The target is zebrafish leucine-rich repeat-containing protein 39 (lrrc39).

Target sequence: MTGVTVCCGTVNSIKALWETRIKKTKDDLKKEKEQKDRRAVGRLTGAWEDRIILAKLKEKIVTEEGRVILRIEKEEWKTLPPALVQLSQIQEWQLHRIGLQRIPRFISSFQSLIVLDLSRNSVTEIPKEIGKLTRLRELLLSYNRVSYVPEELGCCENLEKLELAMNRDLDELPTQLSNLKKLSHLDLSMNQFTTIPDCVVNLPSLEWLDMGSNILETLPDNIHRMEKLHTLWLPRNELEYLPDNISRMKSLDTLVLSKNKLRDIPPLMEGMSNLRFVNFRDNPLTYDVTLPDLNEDVEEEENDREMFGREFMNFYIQEARKRGSQNFTSVLNVMLEGVSETA

Starting nanobody binder, numbered sequentially along the chain: EVQVVESGGGLVQPGGSLRLSCAASGFTFSRYSYAMAWYRQAPGNQHERVAIITSGGSTNYPDSVKGRFTISRDNAKNTGYLQMNSLKSEDTAVYYCAARYWSEGYRPEYDYWGQGTQVTVSS

Predicted starting complex, target first:
């Protein structure tokens, strides 16, 4: 029996959840009392404003393919009014470029949410209440200001797509993210990650990963545990080496490594039969290699052969092997002599 | 413009400690959104990154120095530090400070490098 804490939790996690519910209930009762007191003083003006706001929100609701969607775009809503909870049947929020500064804590009332798309806003915090959204399949928060991801996101057991691109101060993820057994698409590009977090490597269903424009210097040696990963975007990092185990990524079809600091290509990558698109452009590779001419369309495809070039990769590996073999006997002799001298 | 100046290098015995400083100055960008790194280069070798601290405060170290080196920064002073403990002869190198900032939407690159400070570990 492990101490594995999923959204169902250890005793401490369950206790914390109950304490949160108690606090929420107390807060709701306080708000109700305050509203009752205000009703005695200014009921006519406040009631009209609430009805107007709710009517405006109802105008933003559309139904498409059997889904109830709240759609607001390019209209300023720095906060969302509490009256929105009266529309808790909404299945998708599509709120783009509205200047939203906060995901409201009352998001937990939207138990039917499947898609939460808040791309291109000013959100700074994902509330722990996100963990109550167990039907959520897509959380899209690219181009925001999120610097911290709560562990409770690991409770969104049906999450399939998570986008957090361009949250410029984001540099780590909670270990509980590995609890997302259905997560197949993860975009962490344009952030400040210095490594691929262990929780990402341990995602069992991940098929698509973008960590481009981060500050990665190495890849984890156990990267081959990502057995379903088809697409790996890593351009514009600081990678100096690839681990040999990258050649064991059997599902990998697309690998983009442009604009890194790579010196060499692991020779075993020559055997990656599923790898169709691989890009090593703008790396300081040790050997300067020019592909030989082809008998068709060579000029138009010269850059493509280097940019998307399994052919370039294999040719480079063969050339590096040829140039390295000139010193093979010398290296072997040094290794044998080194053993005799280690007394 | 932003400039970085390293200080604190010198000669120490094996097992000793040094603290390097990296003072940044220049045109003001948000200090909140920059990373600082330390690199070293021994004669005949390539540059090696030995520490990085992100704007969020996360740090990373290669195995060669992990547990012995600690990077930190004081955002109010635009200054980064590298505490080097349990120094070994293989730590002898010129140490360089680098700073990178993120502006909105741009891909980050290290924009600023110092001239370096010599660290020599010898008996």
């Amino acid at each position: 029996m492990t101490g594995v804490t999923v959204c169902c939790g250890t005793v401490n996690s369950i206790k914390a959840l109950w304490e949160t519910r108690i606090k929420k209930t107390k807060d709701d009762l306080k708000k109700e009392k305050e509203q009752k007191d205000r009703r005695a003083v200014g009921r006519l003006t406040g009631a009209w404003e609430d009805r107007i706001i709710l009517a405006k929100l109802k105008e933003k609701i559309v139904t498409e393919e059997g889904r109830v969607i709240l759609r607001i775009e390019k209209e300023e809503w720095k906060t969302l009014p509490p009256a929105l909870v009266q529309l808790s049947q909404i299945q998708e929020w599509q709120l783009h470029r509205i200047g939203l500064q906060r995901i409201p804590r009352f998001i937990s009332s939207f138990q039917s949410l499947i898609v939460l798309d808040l791309s291109r806003n000013s959100v700074t915090e994902i509330p722990k209440e996100i963990g109550k959204l167990t039907r959520l399949r897509e959380l899209l928060l690219s181009y925001n200001r999120v610097s911290y991801v709560p562990e409770e996101l690991g409770c969104c057991e049906n999450l399939e797509k998570l986008e957090l691109a361009m949250n410029r101060d984001l540099d780590e993820l909670p270990t509980q993210l590995s609890n997302l057994k259905k997560l197949s698409h993860l975009d962490l590009s344009m952030n400040q990650f210095t490594t691929i977090p262990d929780c990402v490597v341990n995602l069992p269903s991940l098929e698509w990963l973008d960590m481009g424009s981060n500050i990665l210097e190495t890849l984890p040696d156990n990267i081959h545990r990502m057995e379903k990963l088809h697409t790996l975007w890593l351009p514009r990092n600081e990678l100096e080496y690839l681990p040999d185990n990258i050649s064991r990524m059997k599902s990998l079809d697309t690998l983009v490594l442009s604009k890194n600091k790579l010196r060499d290509i692991p020779p075993l990558m020559e055997g990656m039969s599923n790898l169709r698109f691989v890009n090593f452009r703008d790396n300081p590779l040790t050997y300067d290699v020019t592909l030989p001419d082809l008998n068709e369309d060579v000029e138009e495809e010269e850059n493509d052969r280097e940019m998307f070039g399994r052919e370039f990769m294999n040719f480079y590996i063969q050339e590096a092997r040829k140039r390295g073999s000139q010193n093979f006997t010398s290296v072997l002799n040094v290794m044998l002599e080194g053993v005799s001298e280690t007394a | 413009e932003v400039q970085v100046v390293e200080s604190g290098g010198g000669l120490v015995q094996p097992g000793g400690s040094l603290r390097l400083s990296c003072a940044a100055s220049g045109f003001t960008f948000s200090r909140y959104s920059y990373a600082m790194a330390w690199y070293r280069q021994a004669p005949g070798n390539q540059h090696e990154r030995v520490a990085i601290i992100t704007s969020g405060g996360s740090t990373n170290y290669p195995d060669s120095v992990k547990g012995r080196f600690t990077i930190s920064r004081d955002n109010a002073k635009n200054t980064g530090y590298l505490q080097m403990n349990s120094l070994k002869s293989e730590d002898t190198a010129v140490y360089y400070c680098a700073a990178r900032y993120w502006s909105e939407g741009y891909r980050p690159e290290y924009d600023y490098w110092g001239q370096g400070t010599q660290v020599t570990v010898s008996s």

Every structure and binding outcome described here comes from computation rather than experiment.

Trial 1, N to T at position 60 with S to G at position 103, merits a look because it leaves predicted binding about the same. In CDR2, N60 rests against target T194, whereas threonine hydrogen-bonds to it. In CDR3, position 103 only grazes the target with either residue. The pose shifts and binder Y106 meets target M190, but neither swap is kept.

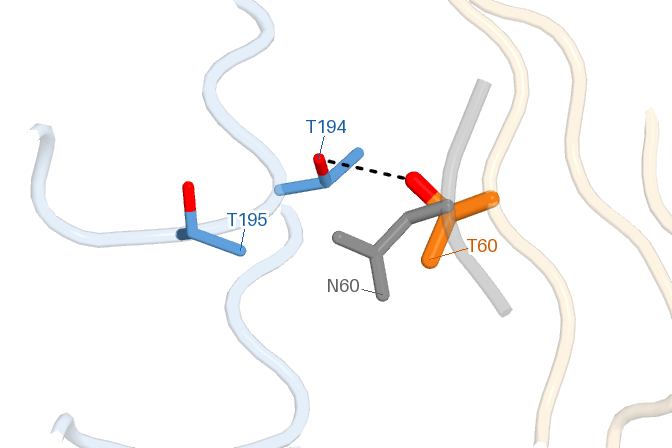
N to T at position 60 near target T194 and T195, with the old side chain gray, the new one orange and target residues blue. Each close-up shows one of several predicted models, with close polar atoms joined by dashes; a bond that most other predictions lack is treated as absent in the text.

In trial 2, calculations indicate that S to K at position 58 with S to G at position 103 slightly favors complex formation. S58 hydrogen-bonds to target D171; the longer, positive lysine lies along D171 and forms a salt bridge with target E172. The pose shifts, and the G103 backbone hydrogen-bonds to target R168. Since G103 brings no gain in trial 1, lysine is the likelier contributor. This design becomes the baseline, the best so far.

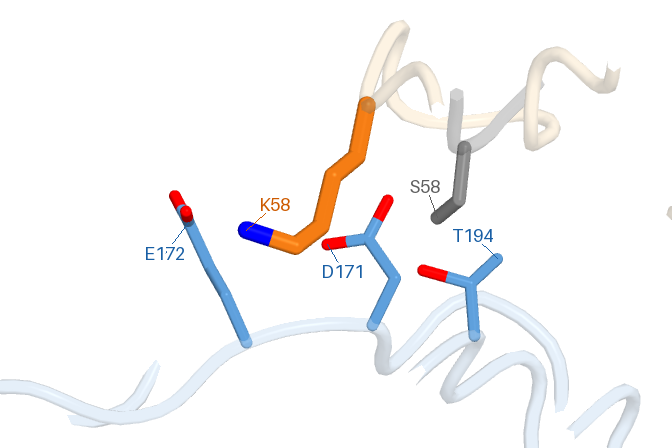
S to K at position 58, with target D171, E172 and T194.

With S to D at position 30 and K to S at position 58, the trial 3 binder is expected to underperform the baseline. Position 30 in CDR1 makes no lasting contact either way. S58 hydrogen-bonds to target D171 but gives up the salt bridge to E172, a plausible cause of the decline. The bond from binder G103 to target R168 also disappears.

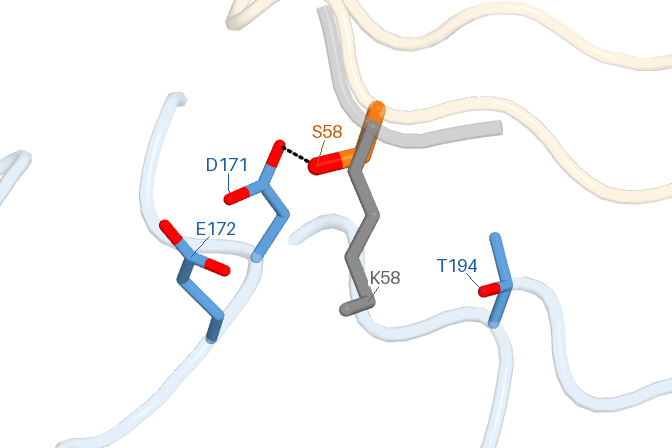
K to S at position 58, with target D171, E172 and T194.

Trial 4, K to S at position 58 with G to Y at position 103, is of interest because it impairs predicted binding. The bridge to target E172 is again lost, and Y103 only brushes target R168, where glycine makes a backbone hydrogen bond. Either loss could matter. Binder R107 also approaches the like-charged target R236. The baseline stands.

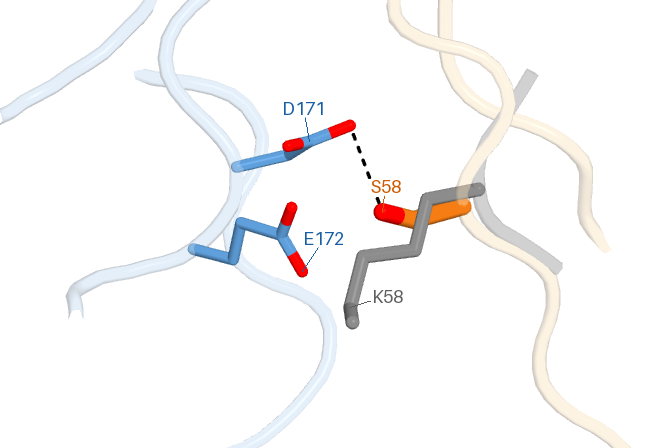
K to S at position 58 beside target D171 and E172, with the old binder overlaid on the new pose.

In trial 5, calculations indicate that R to S at position 31, K to S at position 58 and N to R at position 60 together strongly disfavor complex formation. In the baseline, R31 has no stable contact, K58 pairs with target E172 and N60 rests on target T194. The variant cannot be placed reliably, so its contacts offer no explanation. Arginine may be too bulky at position 60, but that swap is not isolated.

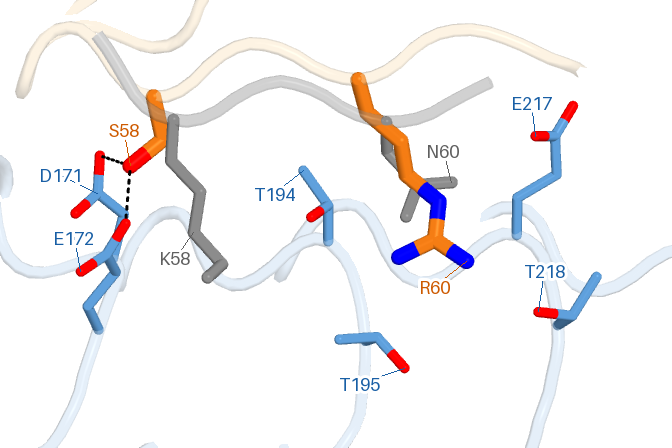
K to S at position 58 and N to R at position 60, near target D171, E172, T194 and E217.

With G to K at position 56, Y to G at position 106 and R to Y at position 107, the trial 6 binder is predicted to outbind the baseline by a wide margin. G56 hardly reaches target D171, whereas K56 forms a salt bridge with it, lies against target D169 and hydrogen-bonds to the backbone of target S147. A positive side chain appears well suited to this acidic patch. In CDR3, position 106 goes from no stable contact to marginal ones. Y107 settles against target M190, S213 and R236, where arginine only skims M190. All three swaps enter the baseline.

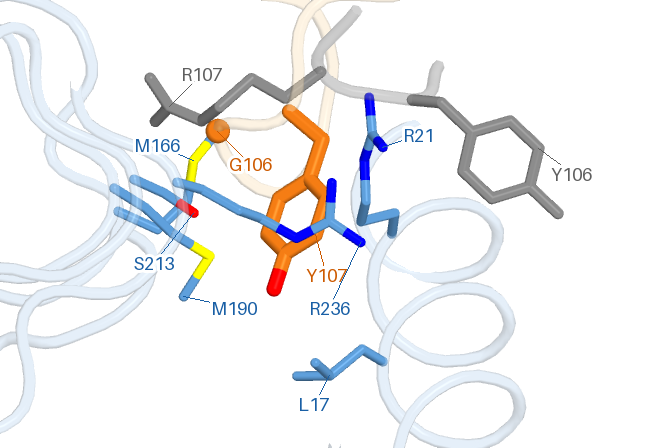
R to Y at position 107 and Y to G at position 106 near target M166, M190, S213 and R236, with the old binder overlaid on the new pose.

Trial 7, S to D at position 33, deserves attention because it weakens predicted binding. This CDR1 serine hydrogen-bonds to target D169 and Q192. Aspartate still lies against target R168 but loses both bonds, and binder S55 loses its bond to target D169. A carboxylate probably fits poorly because it cannot donate a hydrogen bond and repels D169. Serine stays.

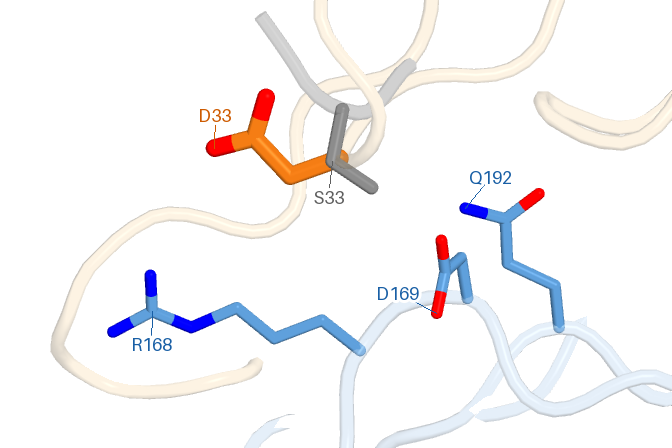
S to D at position 33, with target R168, D169 and Q192.

In trial 8, calculations indicate that R to S at position 31 with K to S at position 58 is roughly neutral toward complex formation. Position 31 remains unengaged. In this baseline, K58 bonds to the backbone of target D171 rather than bridging to E172, and serine also bonds to D171. With K56 present, lysine at 58 may therefore matter less. Neither swap is retained.

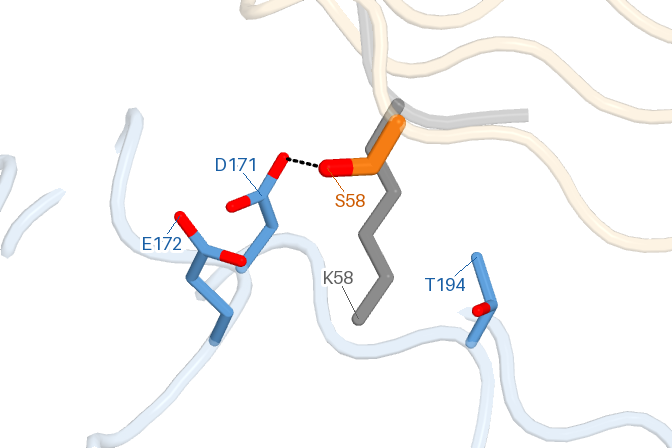
K to S at position 58, beside target D171, E172 and T194.

With K to S at position 58, G to Y at position 106 and Y to R at position 107, the trial 9 binder is expected to fall slightly short of the baseline. The pose shifts, S58 bonds to target D171 and Y106 grazes target M166. R107 loses the tyrosine's contacts with target M190, S213 and R236. Undoing both CDR3 swaps of trial 6 costs little, suggesting that K56 supplies much of that gain.

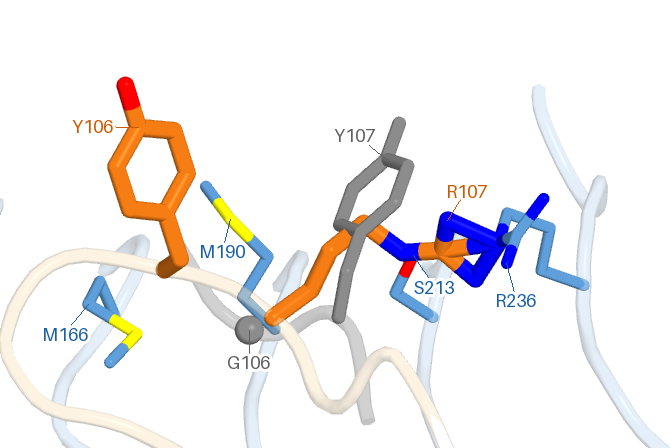
Y to R at position 107 and G to Y at position 106 near target M166, M190, S213 and R236, with the old binder overlaid on the new pose.

Trial 10, G to Y at position 105, is worth noting because it scarcely moves predicted binding. Neither residue holds a contact with the target. Elsewhere, gains and losses seem to balance: binder K58 regains its bridge to target E172, for example, while binder Q46 loses its hydrogen bond to target R263. The baseline is unchanged.

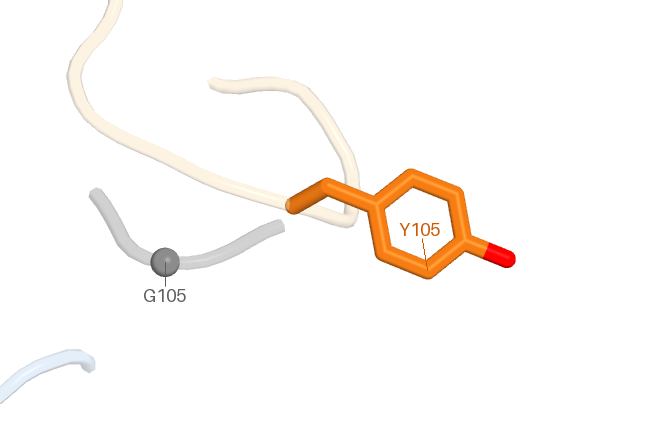
G to Y at position 105, with the old binder overlaid on the new pose and no target residue near enough to draw.

In trial 11, calculations indicate that P to K at position 62 with G to Y at position 105 favors complex formation. The framework proline hardly meets target E217, whereas lysine forms salt bridges with target E217 and E240. Y105 now brushes the target helix at T25, K26 and L29. Because the tyrosine alone is neutral in trial 10, charge pairing by K62 is the likely source of the gain. Both swaps join the baseline.

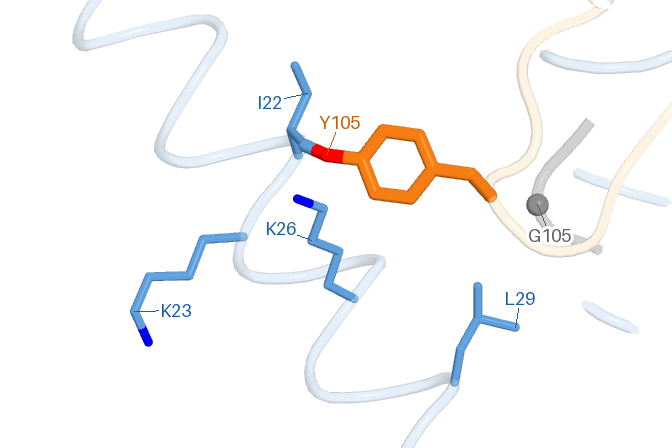
G to Y at position 105 near target I22, K23, K26 and L29, with the old binder overlaid on the new pose.

With R to S at position 31, the trial 12 binder is predicted to track the baseline closely. Neither side chain engages the target steadily, consistent with trial 8, and contact changes elsewhere bring no net benefit. R31 stays.

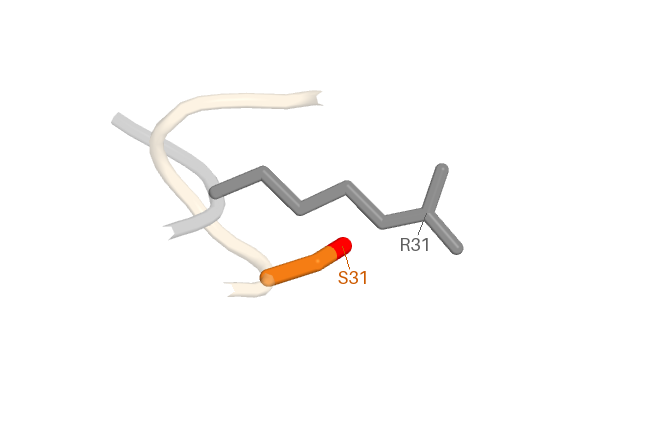
R to S at position 31, with no target residue near enough to draw.

Trial 13, N to S at position 60, merits a look because predicted binding holds about level. Serine rests on target T194 just as asparagine does. Together with trial 1, this suggests that small polar residues are interchangeable here. N60 stays.

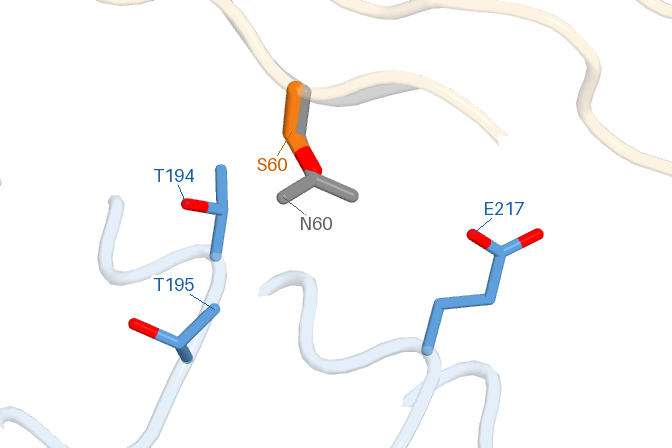
N to S at position 60, with target T194, T195 and E217.

In trial 14, calculations indicate that Y to G at position 32 is about neutral toward complex formation. This CDR1 position has no persistent target contact before or after, which may explain why the ring is dispensable. Binder S33 gains hydrogen bonds while binder W102 loses its bond to the backbone of target N191. The swap is not kept.

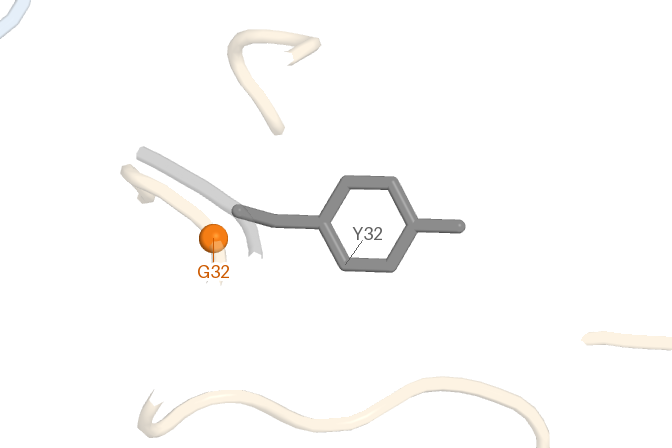
Y to G at position 32, with no target residue near enough to draw.

With Y to W at position 107, the trial 15 binder is expected to bind much like the baseline. Tyrosine here lies against target I22 and R236, while tryptophan rests on target M190 instead. Either ring apparently finds a surface to cover, and Y107 stays.

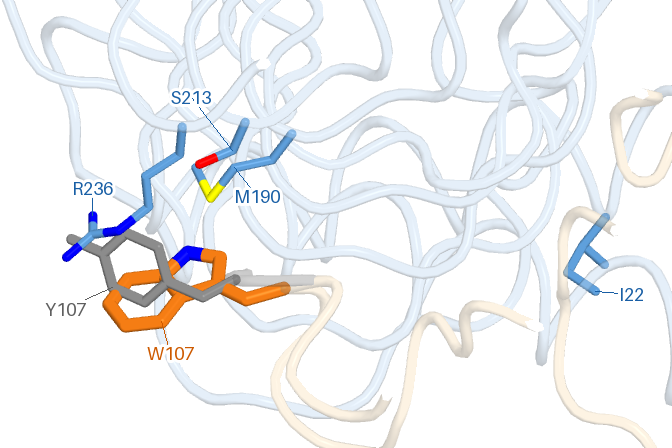
Y to W at position 107, with target I22, M190, S213 and R236.

The best design overall comes from trial 11. It is predicted to bind far better than the starting nanobody, with moderate confidence in the modelled interface.

Final sequence: EVQVVESGGGLVQPGGSLRLSCAASGFTFSRYSYAMAWYRQAPGNQHERVAIITSKGKTNYKDSVKGRFTISRDNAKNTGYLQMNSLKSEDTAVYYCAARYWGEYGYPEYDYWGQGTQVTVSS

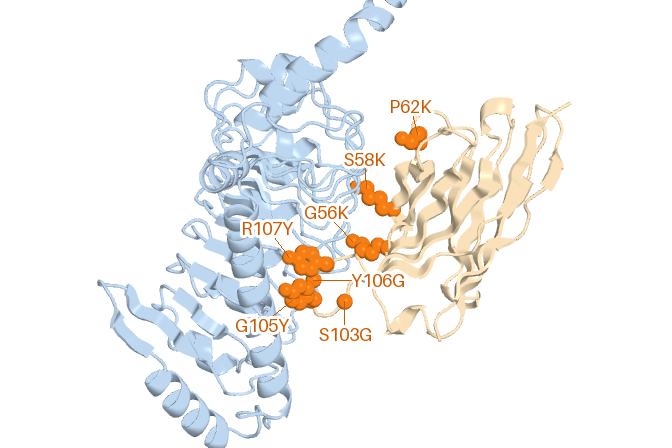
The final complex, with the target pale blue, the binder pale orange and side chains that differ from the start as orange spheres.

For this target, the predictions favor long, positive side chains facing two acidic patches: binder K56 at target D169 and D171, and binder K62 at target E217 and E240. Both are inferred from combined swaps. Binder K58 seems useful mainly when K56 is absent, and an aromatic ring at position 107 may add a little.

Unchanged binder residues carry much of the remaining modelled interface, though most are untested. R49 and R100 form salt bridges with target E238, and Y39 hydrogen-bonds to it. Binder I52 and W102 cover target I215, while the small hydroxyl-bearing S33, T54 and S55 bond to the patch formed by target D169, D171 and Q192.

Binder positions 31, 32 and 105 tolerate the swaps tried, and position 60 accepts small polar residues. The predictions disfavor aspartate at position 33 and, less certainly because other swaps accompany them, arginine at position 60 and tyrosine in place of glycine at position 103.